# Side-chain swaps in a minibinder against a cyanobacterial methyltransferase-domain protein

The target was a methyltransferase type 11 domain-containing protein from Cyanobacteriota, possibly represented here by a single domain. Its site comprised largely hydrophobic β-strands and the surrounding helices and loops.

Target sequence: MLPCAKTFIAGDFTVLVPQPIGTQQKSFNIILASFSLHYLKLKQKYELMGQLLQLLNSDGVPIFIDIIRQEAEDRTTYIDRYLKNIRQDWTVHTPQEVLSIETHITSSDFPETQKTLQQMALQHGFSWSECLYQDSLEFWQLLCFYK

Starting minibinder, 94 residues: MRRRATKREKIEAAVEMMERLERNPFPEEPPRRRRRYRRPSEREAIEGALRFARRVLELGDGPRAFVLIPGGEILAGTAEELEEELERRLRRLR

Computed backbone of the complex, before any changes:
Amino acid sequence: MLPCAKTFIAGDFTVLVPQPIGTQQKSFNIILASFSLHYLKLKQKYELMGQLLQLLNSDGVPIFIDIIRQEAEDRTTYIDRYLKNIRQDWTVHTPQEVLSIETHITSSDFPETQKTLQQMALQHGFSWSECLYQDSLEFWQLLCFYK
Amino acid sequence: MRRRATKREKIEAAVEMMERLERNPFPEEPPRRRRRYRRPSEREAIEGALRFARRVLELGDGPRAFVLIPGGEILAGTAEELEEELERRLRRLR
């Protein structure tokens, strides 16, 4: 039995986001996406953002926390800056572990700029956004979008 | 007296969570060198989400939340349900 109006759901977002929209109450007070969207490419992010924003009720607050490139950085520059920074902290890893981590990041991270994500939100009907927190080395931000 | 949390209060809870993650997400672990930025591990992300859920509970009556954690997994439910599940996952990781 679908746990009859079961309020808790866990699972892969690519499966569950389309299903909850069609089969469950679409009224959430909070969406928190924490370091979870950066492996998607631009078009996938655009589509998912729209789906997530439609899950909010009128009082809901969308909070997106993820890696964000500086406006002047392309992807390659961001990734190089990030890898240089973290290599200083990975002194206890073997060279093979470091290579594996670097390969994953290089192949799987697609940071956007703040401006690009703001434009996505505008295209989905939000009127503005703001960055409410940024890490001291400018690798990631907390963004909130407003209607 | 505790009422429904406002949008601003919910945002402040998330900002507080991120400030703690940047500074010292695991206080019982030895400090790393300078604590340079790195992406949260699965354990760090689950602990951050748990702190977020607990702060939301302190701010208002169990609002429904939709949390997307690293790896692309959704957790959706009340803050109480999220707290329970996140505690369970954290125990499994230890």

All structures and changes in binding described here were computed, and none was measured. Each mutant was made from, and compared with, the best design so far, called the parent.

## I11T/A14D

These swaps in the binder's first helix were predicted to impair binding. I11 had rested against target V61, L132, C144 and Y146, and A14 against target I63. Neither replacement held a steady contact, and the binder shifted. Polar groups probably suited this hydrophobic surface poorly, since burying them means shedding water.

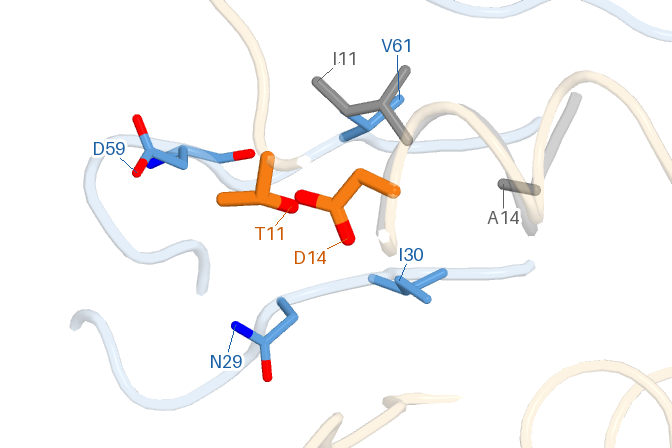
I11T/A14D near target I30, D59 and V61, with the old binder laid onto the new pose, old side chains gray, new ones orange and target residues blue. Throughout, dashed lines are the polar contacts of just the one model drawn; a bond that most other predictions lack is treated as absent in the text.

## P40G/F52N

Predicted affinity was far lower for this mutant. In the parent, P40 touched target F35, while F52 covered target I30, L32 and I63. The mutant could not be placed reliably. Lost hydrophobic packing and a looser loop are both plausible causes.

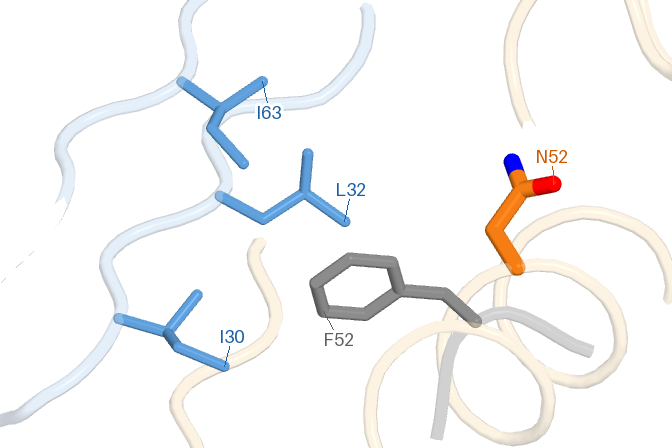
F52N beside target I30, L32 and I63, with the mutant laid onto the parent's pose.

## E73R/I74V

The calculation favored this pair in the binder's second strand, and the mutant became the parent. Position 73 moved its contact from target G11 to A10. V74 still met target F13 and L16, but lost V17 and the backbone hydrogen bond to G11. Binder A65 gained target I30. These mixed changes did not clearly explain the improvement.

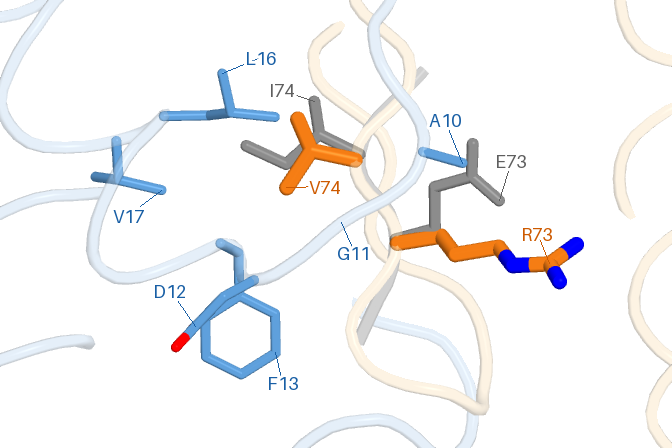
E73R/I74V alongside target A10, G11, F13, L16 and V17.

## K7N/L75E

This mutant was predicted to bind worse. In the first helix, N7 replaced lysine's packing against target D59 with a hydrogen bond to its backbone. Strand position 75 left target F8 for F28 and a salt bridge with K26. The new polar bonds apparently did not repay the packing lost, including that of binder I11 against target L132.

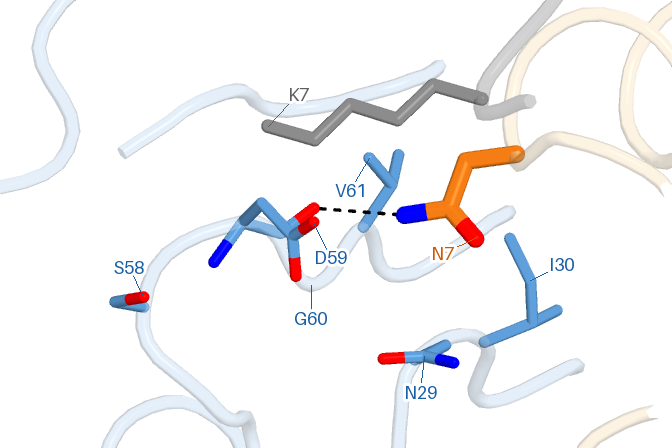
K7N near target S58, D59, G60 and V61.

## V74W

Tryptophan at position 74 was predicted to improve binding and was carried forward. Where valine had reached only target F13 and L16, the indole spread over target I9 through F13, V17 and P20, and the backbone bond to G11 returned. The broad ring probably helped seat the binder's second strand against the target's.

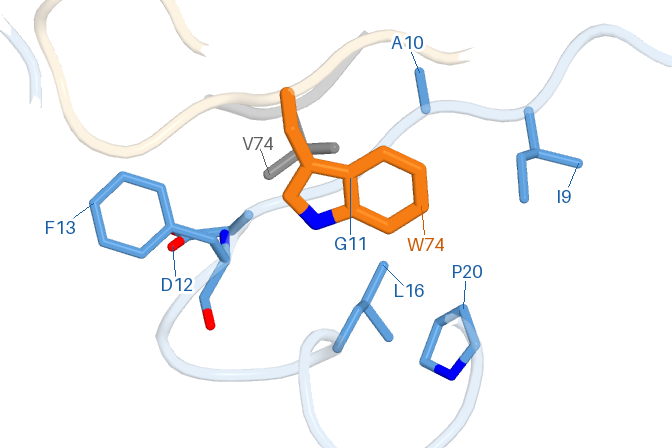
V74W among target I9, G11, F13, L16 and P20.

## I69L

This first-strand swap was disfavored by the calculation. Isoleucine had only grazed target S34 and S36, and leucine grazed S36, so local contacts explained little. The pose shifted, however, and binder I11 lost target V61 and C144. The preference of β-branched residues for strands may have mattered.

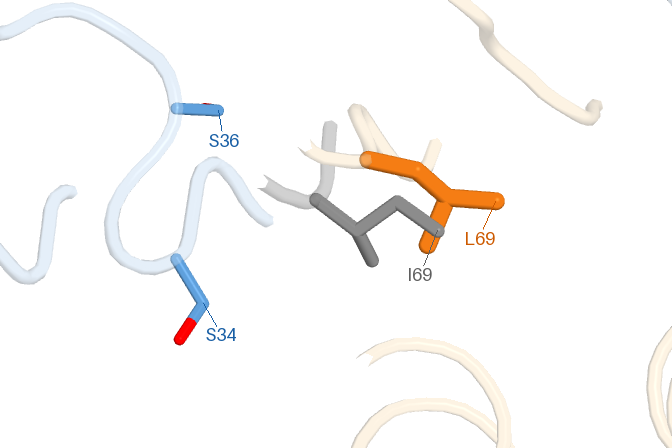
I69L beside target S34 and S36.

## L68F/A76V

Together these strand swaps were predicted to impair binding severely. F68 reached additional hydrophobic residues, target I31, L37 and L48, but lost leucine's contact with target S36 and its backbone bond to S34. V76 kept its backbone bond to target I9 but no longer packed against it. The extra bulk may have strained the strand pairing, though neither swap was tested alone.

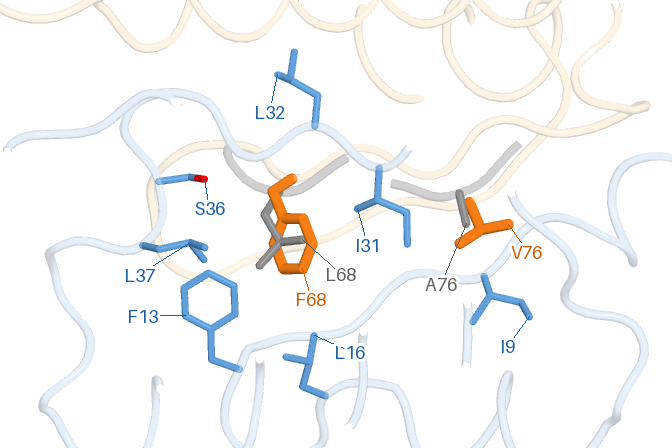
L68F/A76V with target I9, F13, I31, S36 and L37.

## A45I/F66V/W74V

Predicted affinity was higher for this triple mutant, which became the parent. In the third helix, I45 reached target S34 and F35, where alanine had made no lasting contact. V66 kept its backbone bonds to target I30 and L32 while giving up I21, L52 and L55. V74 covered less than tryptophan but retained the bond to target G11 and touched F13, L16, V17 and I21. New packing at position 45 may have offset the smaller strand residues, but the contributions could not be separated.

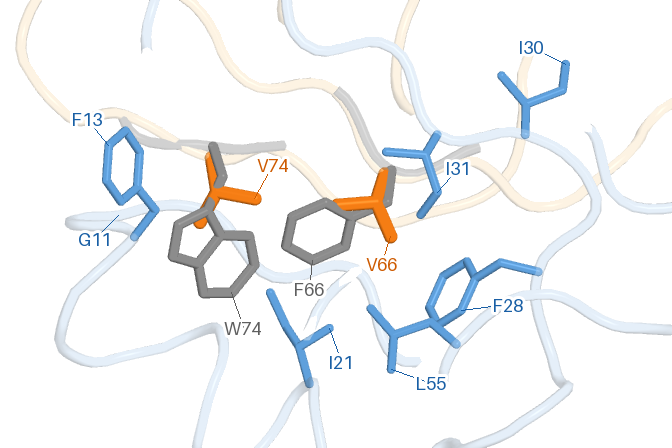
F66V and W74V against target G11, F13, I21, F28 and I31.

## R64S

Serine at this loop position was predicted to impair binding. It preserved the contact with target F28 and the backbone pairing with N29, but arginine's hydrogen bonds to target T7 and Q24 disappeared. Serine was presumably too short to reach those partners.

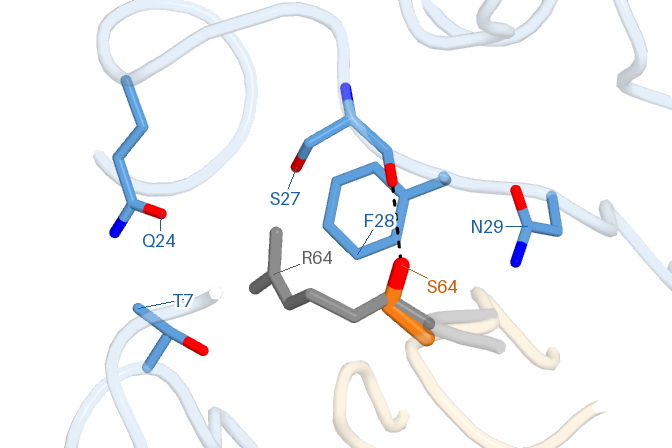
R64S near target T7, Q24, F28 and N29.

## R38L/P70L

This mutant was predicted to bind better, and both swaps were kept. Loop residue R38 had merely brushed target Y82 and I86, whereas leucine settled among Y82, N85, I86 and F139, a mostly nonpolar patch likely to suit it. Position 70 made only marginal contact before and after.

The binder's first strand also sat one residue out of its earlier register in the new model: V67 now paired with target I30 and L32, and I69 took over the former place of L68. Either this rearrangement or the new packing could have contributed.

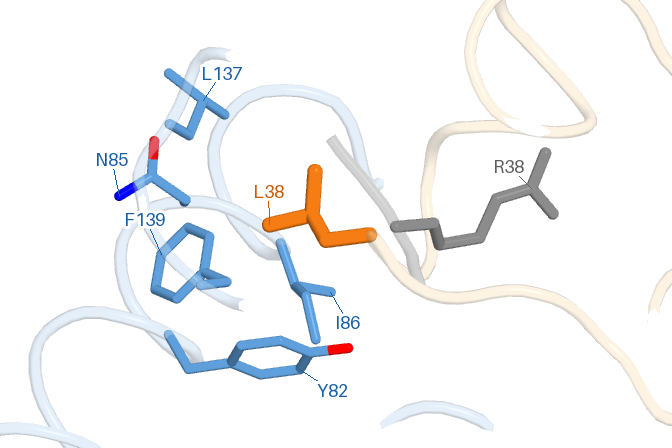
R38L among target Y82, N85, I86 and F139.

## L68Y/G71W

The calculation disfavored these aromatic swaps. Y68 touched target L32 as leucine had, and loop residue W71 made only glycine's backbone bonds to target S34 and S36. Meanwhile binder I69 lost its hold on target S36. The rings gained no new partners and may have disturbed the strand.

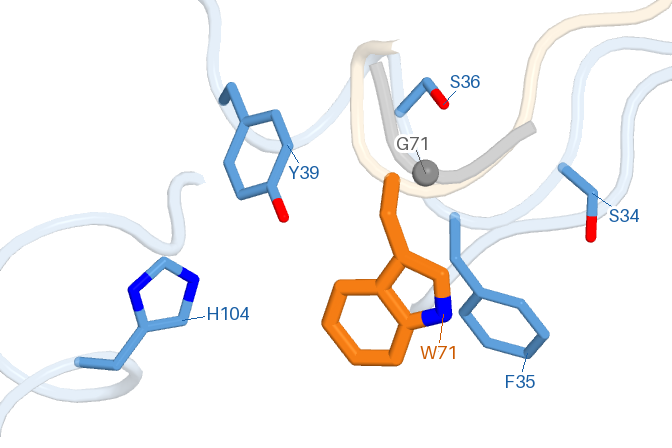
G71W near target S34, S36, Y39 and H104.

## V15I

With this first-helix swap, predicted affinity was much lower. The side chain moved from target L142 to L132, while binder E22 lost a hydrogen bond to target S136 and binder R39 lost one to target Y82. Space beneath the helix may have been tight, although the contacts did not fully explain so large an effect from one added carbon.

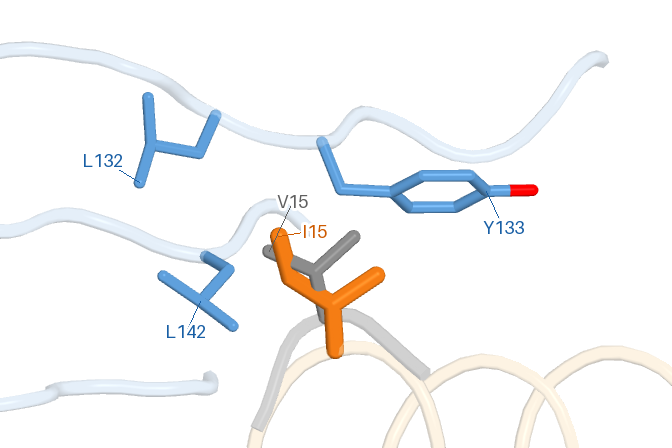
V15I beside target L132, Y133 and L142.

## K7F/R32L

This mutant was predicted to bind far worse. K7 had bonded to the backbone of target S58 and lain against D59 and V61, while R32, in the second helix, had just skimmed target D89. Neither replacement found a steady partner. The pose shifted, and binder K10 lost its bonds to target N29 and D59. Losing the lysine, whose hydrogen bond phenylalanine cannot supply, was a plausible but unisolated cause.

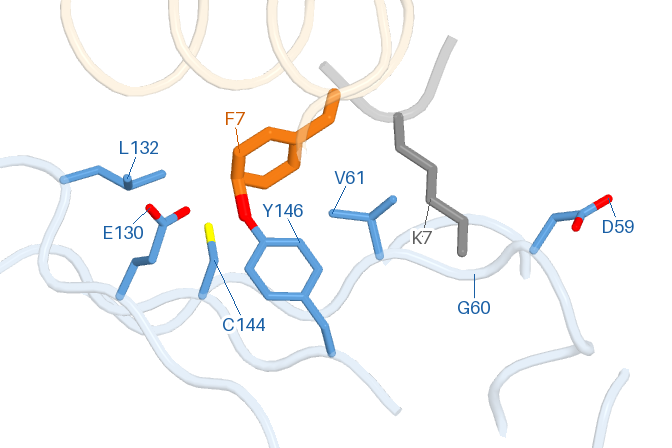
K7F near target D59, V61, L132 and Y146.

## A65H/R73Y

These swaps, one in each strand, were predicted to impair binding. H65 kept alanine's contacts and added backbone bonds to target N29 and I30. Y73 lay against target A10 and G11, where arginine had hardly engaged. Yet the binder moved, and its K7, V15 and E19 lost contacts with target S58, L142 and Y133, respectively. Gains along the strands seemingly came at the first helix's expense.

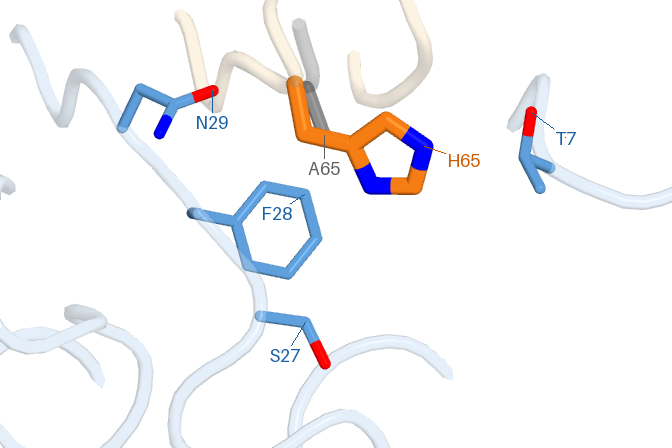
A65H alongside target S27, F28 and N29.

## E22T

Predicted affinity was essentially unchanged by this first-helix swap, and the parent was retained. Threonine kept the hydrogen bond to target Y133 and touched W140, but lost the bonds to S136. It also removed a negative charge close to target D135, so gains and losses may have cancelled.

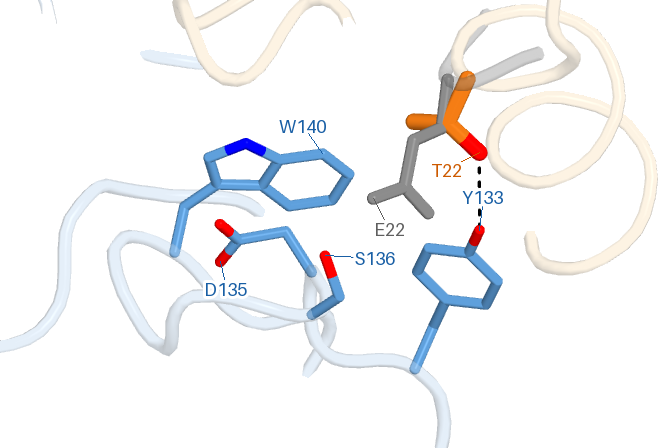
E22T with target Y133, D135, S136 and W140.

## E22R/I69P/G77L

The calculation strongly disfavored this combination, and no dependable pose emerged. In the parent, E22 bonded to target Y133 and S136, and G77 lay at the fringe of target T7 and F8. I69 paired with the backbone of target L32 and S34 while contacting F13, A33, S36 and L52. Proline lacks an amide hydrogen and could have broken that pairing, though the other swaps may also have contributed.

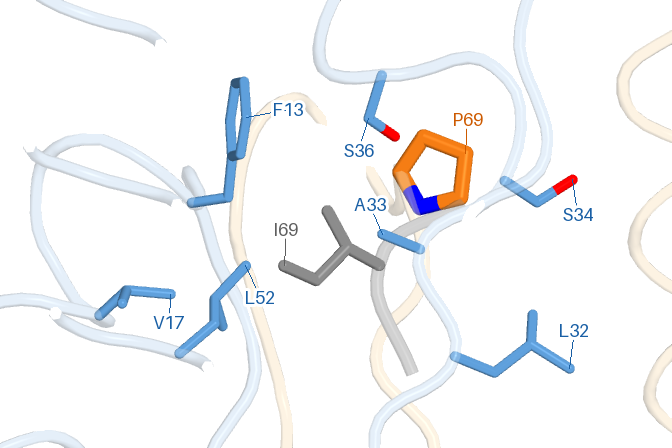
I69P near target F13, L32, S34 and L52, with the mutant laid onto the parent's pose.

## The final design and what the target wants

The best design was the R38L/P70L mutant, which was predicted to bind far better than the start. It carried R38L/A45I/F66V/P70L/E73R/I74V in all.

Final sequence: MRRRATKREKIEAAVEMMERLERNPFPEEPPRRRRRYLRPSEREIIEGALRFARRVLELGDGPRAVVLILGGRVLAGTAEELEEELERRLRRLR

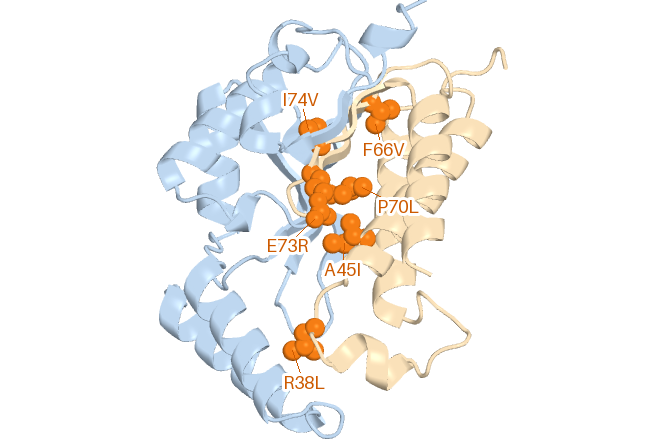
The final complex, with the target pale blue, the binder pale orange and side chains that differ from the start as orange spheres.

The predictions favored a binder that paired its strands with the target's backbone and covered the adjacent hydrophobic surfaces. In the final model, binder A65, V67 and I69 ran along target N29 to S34, while binder V74 and A76 paired with target G11 and I9. Small and β-branched hydrophobic residues served here, although tryptophan was favored over valine at position 74 when compared alone.

Around the strands, the favored design kept nonpolar I11, A14, V15 and M18 on the first helix, F52 over target I30 and L32, and L38, P40 and I45 near target Y82 or F35. Long basic side chains supplied polar bonds: K7 and K10 near target S58 and D59, R39 to target D109 and, before the register changed, R64 to target T7 and Q24. Position 22 accepted glutamate or threonine.

The calculation disfavored isoleucine at position 15, serine at 64 and leucine at 69. It also disfavored combinations that made hydrophobic contacts polar, replaced K7, put an aromatic ring at 68 or placed proline at 69. Added local contacts did not ensure higher predicted affinity when backbone pairing or the first helix's contacts were lost.